# Designing a minibinder against a DUF4440 domain

A phenylalanine on a loop marks this site on the target, a DUF4440 domain-containing protein. Around it lie a strand available for backbone pairing, a run of threonines and a helix bearing hydrophobic and acidic side chains.

Target sequence: MTHSTSVHPTTVASQHPYVLQRAFNTFDAEVVDRLYEADALFVPRPGRPTTGPGRIPAHRDFLALRVPIRVTPRHTYVAGDLALLIVDWVVEGRAAHGGQVRIAGTATDVARRGPDGFWRYVVDNPFGTTEDPEQTGRPTEVGPTDAAAGPTSPDGTGQSAIGR

Starting minibinder, 79 residues: MRTDRVLAERRLGGLTLRAIHRREDPDDPATARRVFQVTGADWVAEVFSPASLTPEETFRRGKEVLSPRRSTFGPVLRA

Folding the sequences together gives this model.
Amino acid sequence: MTHSTSVHPTTVASQHPYVLQRAFNTFDAEVVDRLYEADALFVPRPGRPTTGPGRIPAHRDFLALRVPIRVTPRHTYVAGDLALLIVDWVVEGRAAHGGQVRIAGTATDVARRGPDGFWRYVVDNPFGTTEDPEQTGRPTEVGPTDAAAGPTSPDGTGQSAIGR
Amino acid sequence: MRTDRVLAERRLGGLTLRAIHRREDPDDPATARRVFQVTGADWVAEVFSPASLTPEETFRRGKEVLSPRRSTFGPVLRA
Repeated sequence: MTHSTSVHPTTVASQHPYVLQRAFNTFDAEVVDRLYEADALFVPRPGRPTTGPGRIPAHRDFLALRVPIRVTPRHTYVAGDLALLIVDWVVEGRAAHGGQVRIAGTATDVARRGPDGFWRYVVDNPFGTTEDPEQTGRPTEVGPTDAAAGPTSPDGTGQSAIGR
Repeated sequence: MRTDRVLAERRLGGLTLRAIHRREDPDDPATARRVFQVTGADWVAEVFSPASLTPEETFRRGKEVLSPRRSTFGPVLRA
């Protein structure tokens, strides 16, 4: 019989991504948001940060596929009370609203050790160095198939690294 | 092992969108899938569909699943 698991912040910076993994996999935006400082940035789209109460709807959108995440920390660089976290992540499974998906990336996050000794996000940036596609304009067709089908979107746009 | 054949490719700013015919096992036709793939600098997203979809249907279905307005993952959901 499996007991209920609580999600607690960690005093060890390199373990923070695993805490996020457990929180994410509850699919509860409020559980996830507890891992952030009050003014922390969550960047659900490159160039489009959210903070404060605005993080909750962004978390809900991120969780809406209801597909679990798996993290593989690559690097943890601790300097005093700050940590740069380079984390490989994969969201893979059947999406709640259709089909099988696999979404993978490398996050570049910043966490801080609080006065209570627990690490929390200051910046959660799942898409790393990815440019904001909206800065480059509308959909552009390259190849044999023309046109972005469907509605023209002014915010107009993504993949997993096929781990082969 | 796994094989990919790119059926169509489009660019959207810094992103590359593809419709791919993939066999997870090239010796087993039942493992064939159509894949909508979007690549960015530090991430990739894929939506798997039946191998019977045309490249056009593959783009449409993938964009629907990953739509930015119903956003779950940043740029993959802009289409």

No experimental measurements were used, so all structures and binding effects here are computational predictions.

At the start, the binder's fourth strand paired with target Gln100, Arg102 and Ala104. Binder Asp42 hydrogen-bonded to target Thr106, Thr129 and Thr130, while binder Trp43 and Phe73 met that phenylalanine, Phe127. Each variant was compared with the parent, the best design up to that point.

## The paired strand and the surrounding scaffold

F48Y left predicted affinity about the same. On the binder's fourth strand, tyrosine kept phenylalanine's backbone hydrogen bond to target Gln100 and its packing against Gln100 and Val101, although the binder moved. The added hydroxyl found no evident partner, and the parent was kept.

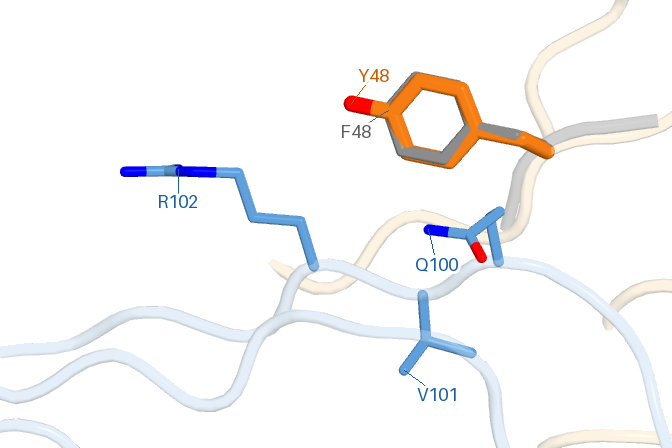
F48Y beside target Gln100, Val101 and Arg102, with the old side chain gray, the new one orange and target residues blue. The close-ups each come from a single predicted structure, whose polar contacts are dashed; the discussion ignores those that don't recur across predictions.

With R10D+T16L+G40T, predicted affinity decreased sharply. These edits lay on the binder's first three strands, where Arg10 had grazed target Glu141, Gly40 had grazed target Thr130, and Thr16 had no lasting contact. The variant could not be placed reliably and was dropped. Such slight contacts hardly explain the loss, though reversing a charge or replacing a flexible glycine might have disturbed the fold.

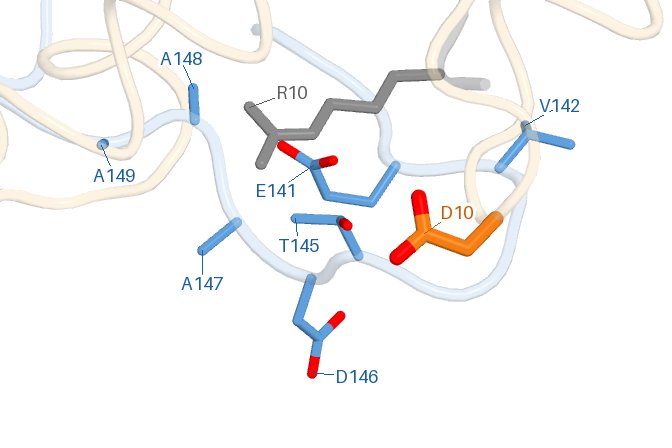
R10D, laid onto the parent's pose, with target Glu141, Val142, Thr145 and Asp146.

R2Q+V44P+A45R was predicted to be very harmful. Binder Arg2, in a loop, had made no persistent contact, but on the fourth strand Val44 had paired with target Ala104 and Ala45 had rested against target Ile103. No dependable complex emerged, and the parent stayed. Proline lacks the backbone NH used in strand pairing, and arginine is bulky for an alanine's place, so either could have been responsible.

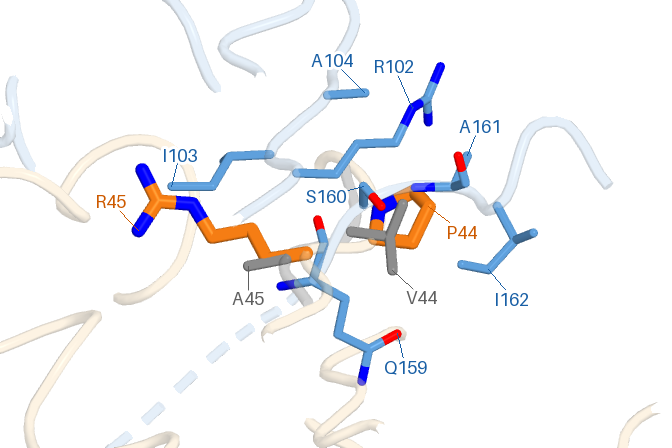
V44P and A45R, laid onto the parent's pose, with target Arg102, Ile103 and Ala104.

## The phenylalanine patch and its borders

G74V made no appreciable difference to predicted affinity. Neither glycine nor valine at this position in the binder's second helix held a contact with the target. The binder shifted and its Thr72 left target Phe62, apparently at little cost. The edit was not kept.

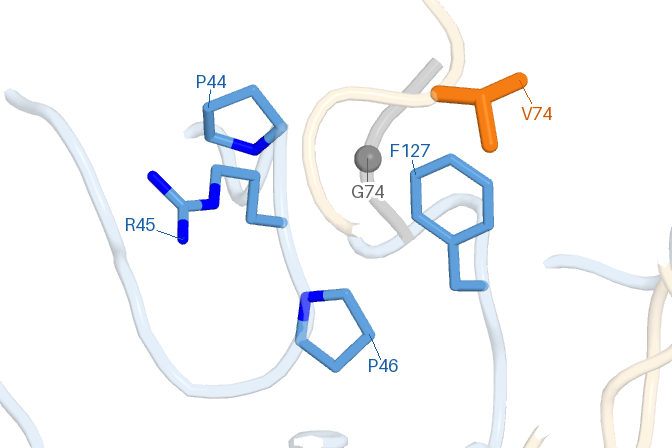
G74V with target Pro44, Arg45, Pro46 and Phe127.

G14S+W43F+T72A was predicted to strengthen binding, and the variant became the parent. In a binder loop, Gly14 had only brushed target Thr136, whereas serine lay against target Glu131 and hydrogen-bonded to its backbone. On the fourth strand, Phe43 retained tryptophan's packing with target Phe127 and Thr130 but lost its hydrogen bond to Thr130.

In another loop, Ala72 touched target Pro44 and Phe62, where threonine had touched Asp61, Phe62 and Leu65. The binder resettled, bringing its Val76 against target Arg45 and Pro133. Smaller side chains at 43 and 72 may have eased the fit, but no edit was tested alone.

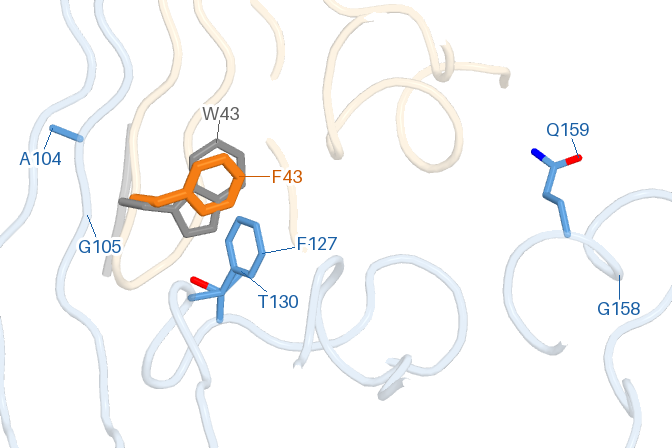
W43F with target Ala104, Gly105, Phe127 and Thr130.

Predicted affinity decreased with A41L+F48L+P75K, so the parent stood. In the loop before the binder's fourth strand, Leu41 lost alanine's backbone hydrogen bond to target Thr130. Leu48 preserved strand pairing but no longer reached target Val101. In the second helix, Lys75 kept proline's contact with target Arg45 and added a salt bridge to target Asp61.

Binder Phe43 also traded target Thr130 for Trp89 and Ile103, and binder Val76 left target Pro133. The losses apparently outweighed the gains, salt bridge included, though the blame cannot be divided among the edits.

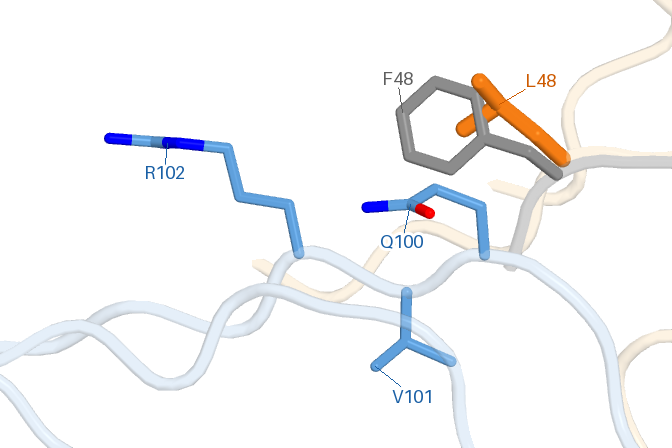
F48L with target Gln100, Val101 and Arg102.

## The loops facing Asp61 and Glu131

S71E increased predicted affinity and was carried forward. Serine in this binder loop had leaned on target Leu65. Glutamate instead lay against target Asp61 and hydrogen-bonded to it through the binder's backbone. As the binder moved, its Phe43 gained target Trp89 and Ile103 and its Val44 settled against target Ala104, while contacts with target Phe62, Thr129 and Thr130 thinned.

Two acidic side chains would ordinarily repel, so the benefit probably came from how the loop and strand were seated. This is why it pays to look beyond the edited residue.

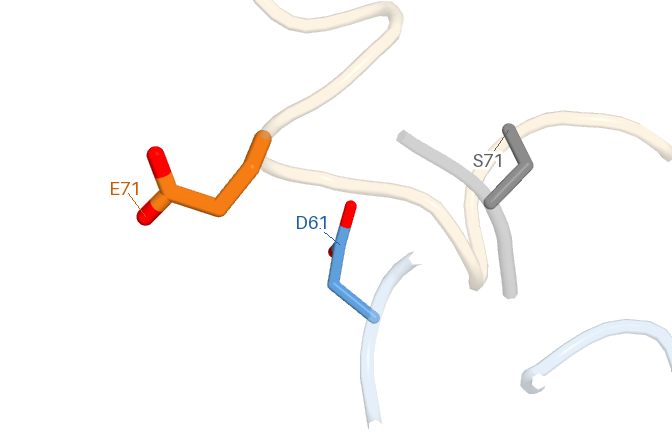
S71E with target Asp61, the old binder laid onto the new pose.

E71Y was predicted to weaken binding, and glutamate stayed. Tyrosine only skimmed target Asp61, without the backbone hydrogen bond. The binder shifted, and although its Ala72 gained target Arg45, its Phe48, Val65 and Pro68 lost target Arg102, Gly99 and Ala64, respectively. The large ring may have unsettled the loop, with effects that spread across the interface.

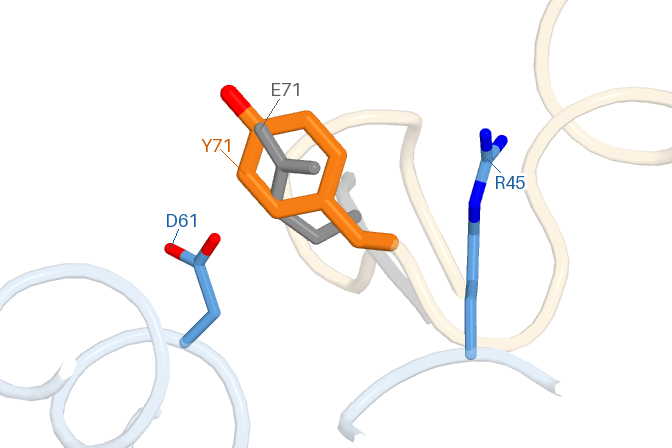
E71Y with target Arg45 and Asp61.

S14Q was predicted to be harmless but brought no gain, and was set aside. The longer side chain still touched target Glu131 but lacked serine's hydrogen bond. Binder Leu12 gained target Pro133, while binder Ala41 lost its bond to target Thr130. Serine's hydrogen bond therefore looked dispensable.

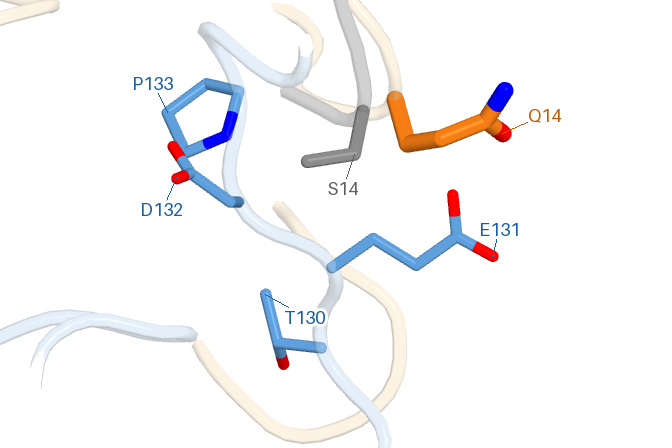
S14Q with target Thr130, Glu131, Asp132 and Pro133.

Predicted affinity held roughly steady with S14G+F43Y+R69L, leaving the parent in place. Gly14 gave up target Glu131 altogether. Tyr43 kept target Phe127 but exchanged Trp89 and Ile103 for Thr130, perhaps because its hydroxyl suited a more polar neighbor. In the binder's loop, Leu69 retained arginine's contacts with target Phe62 and Leu65, natural partners for leucine, but lost Asp61.

Binder Arg70 and Glu71 lost their backbone hydrogen bonds to target Asp61, and Arg70 formed a salt bridge with it instead. The loop apparently had more than one workable arrangement.

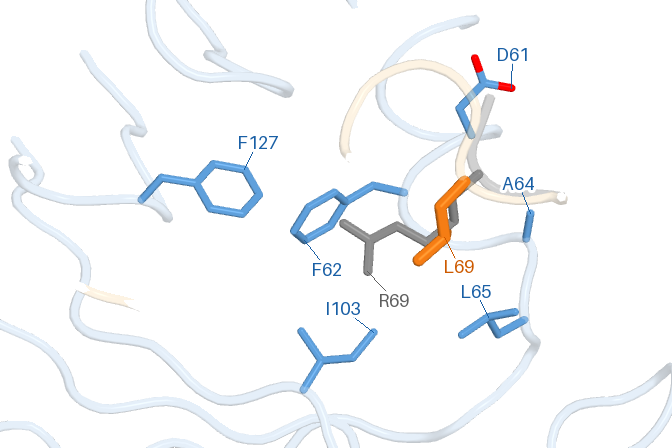
R69L with target Asp61, Phe62, Leu65 and Phe127.

## Along the strand and the helical flank

V44F+L66M+E71R was predicted to weaken binding greatly and was discarded. Phe44 maintained backbone pairing with target Ala104 but lost valine's packing there. In the binder's first helix, Met66 lost leucine's faint contacts with target Leu65 and Ile103. Arg71 touched target Asp61 with neither the earlier backbone hydrogen bond nor a salt bridge.

Binder Ser14 and Ala41 also lost their hydrogen bonds, and binder Phe48 left target Val101, though binder Phe73 regained target Phe62 and Leu65. No single cause was isolated, but placing an opposite charge near Asp61 was not enough.

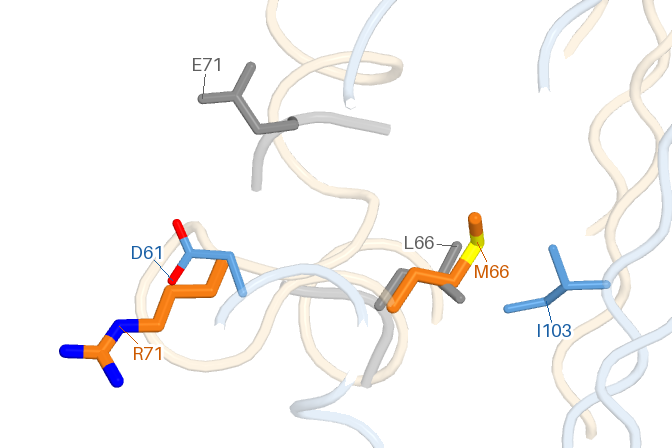
E71R and L66M with target Asp61 and Ile103, the old binder laid onto the new pose.

E46T had no clear effect on predicted affinity and was not adopted. Threonine, which suits strands, preserved glutamate's backbone pairing with target Arg102 and also nestled against that residue. Meanwhile binder Val44 and Phe48 lost packing with target Ala104 and Arg102, respectively. The backbone seemed to matter more here than the charge.

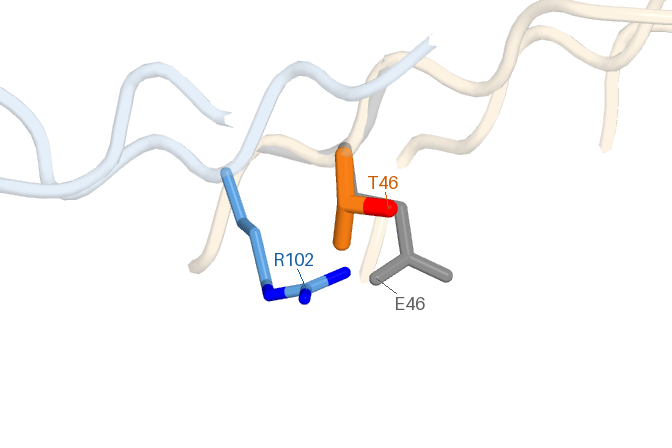
E46T with target Arg102.

For A45S+R69F+F73M, predicted affinity was essentially unchanged, and the parent remained. Ser45, still small, kept alanine's contact with target Ile103. Phe69 lost target Asp61 but covered target Phe62, Leu65 and Ile103, while Met73 relinquished the old ring's contact with Ile103. The new ring may have compensated for the one removed.

Binder residues 70 to 72 lost their backbone hydrogen bonds to target Asp61, leaving Glu71 near that like charge. Binder Ala72 instead made a backbone bond with target Pro44 and touched Phe127.

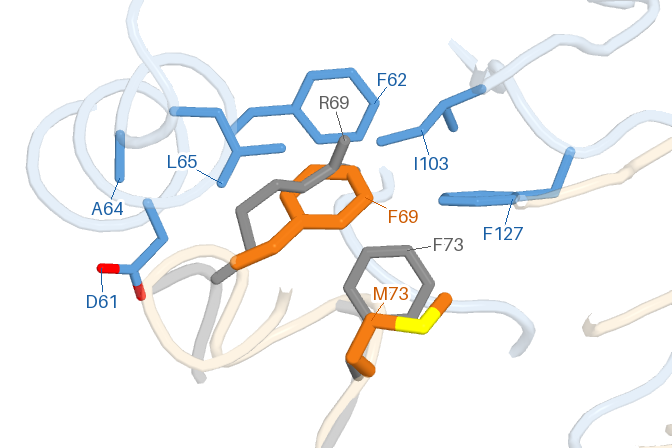
R69F and F73M with target Phe62, Leu65, Ile103 and Phe127.

F73Y was predicted to be neutral and was not kept. Phenylalanine in this binder loop had rested on target Ile103, which tyrosine scarcely reached. Together with the methionine result, this suggested that the contact contributed little in this parent.

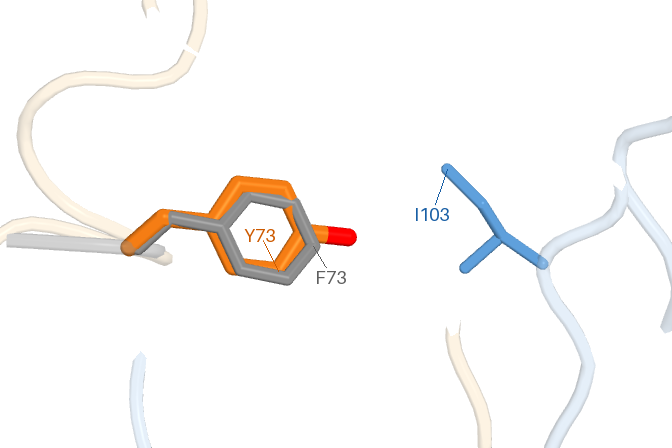
F73Y with target Ile103.

Predicted affinity decreased steeply with G40T+D42Q+E64H, which was rejected. Thr40, like glycine, only grazed target Thr130. In the adjoining loop, Gln42 lost aspartate's entire hydrogen-bond network with target Thr106, Thr129 and Thr130. In the first helix, His64 turned glutamate's glancing contact with target His97 into a backbone hydrogen bond, while binder Ala41 and Val65 lost their links to target Thr130 and Gly99.

Losing the short, charged hydrogen-bond acceptor at 42 is the likeliest explanation. However, G40T appeared in both this and an earlier heavily penalized variant, so it may have contributed.

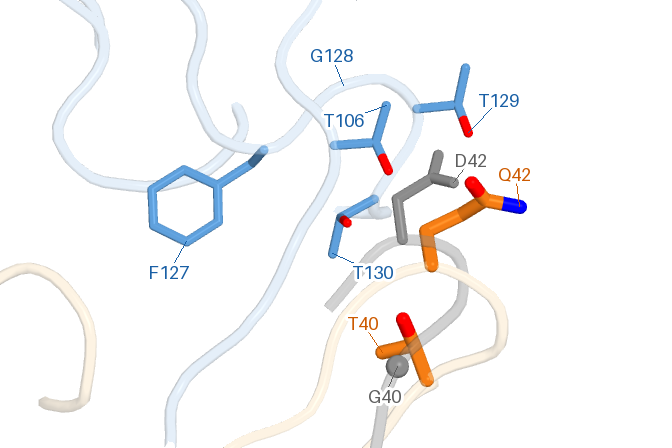
D42Q and G40T with target Thr106, Gly128, Thr129 and Thr130.

## What the target asks of a binder

The best design carried G14S+W43F+S71E+T72A and was predicted to bind much more strongly than the starting design.

Final sequence: MRTDRVLAERRLGSLTLRAIHRREDPDDPATARRVFQVTGADFVAEVFSPASLTPEETFRRGKEVLSPRREAFGPVLRA

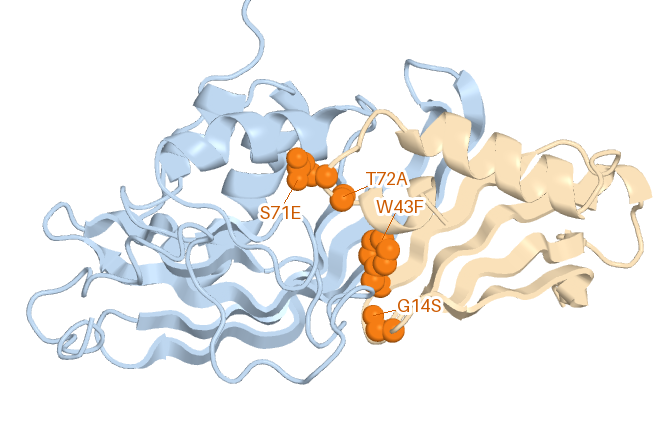
The final complex, with the target pale blue, the binder pale orange and side chains that differ from the start as orange spheres.

The predictions favor a binder strand whose residues 44, 46 and 48 pair with target Ala104, Arg102 and Gln100, preceded by Asp42 bonded to the target's threonines. They favor an aromatic at 43 against target Phe127, valine at 44, a small side chain at 45 and phenylalanine or tyrosine at 48.

Beside the target's helix, they favor glutamate at 71 over serine or tyrosine, with alanine at 72 and a side chain at 69 able to cover target Phe62 and Leu65. Binder positions 14, 46 and 73 appeared tolerant.

The predictions argue against tyrosine at 71. With less certainty, since these edits came in groups, they also discourage proline or a large ring at 44, arginine at 45 or 71, threonine at 40 and replacing Asp42.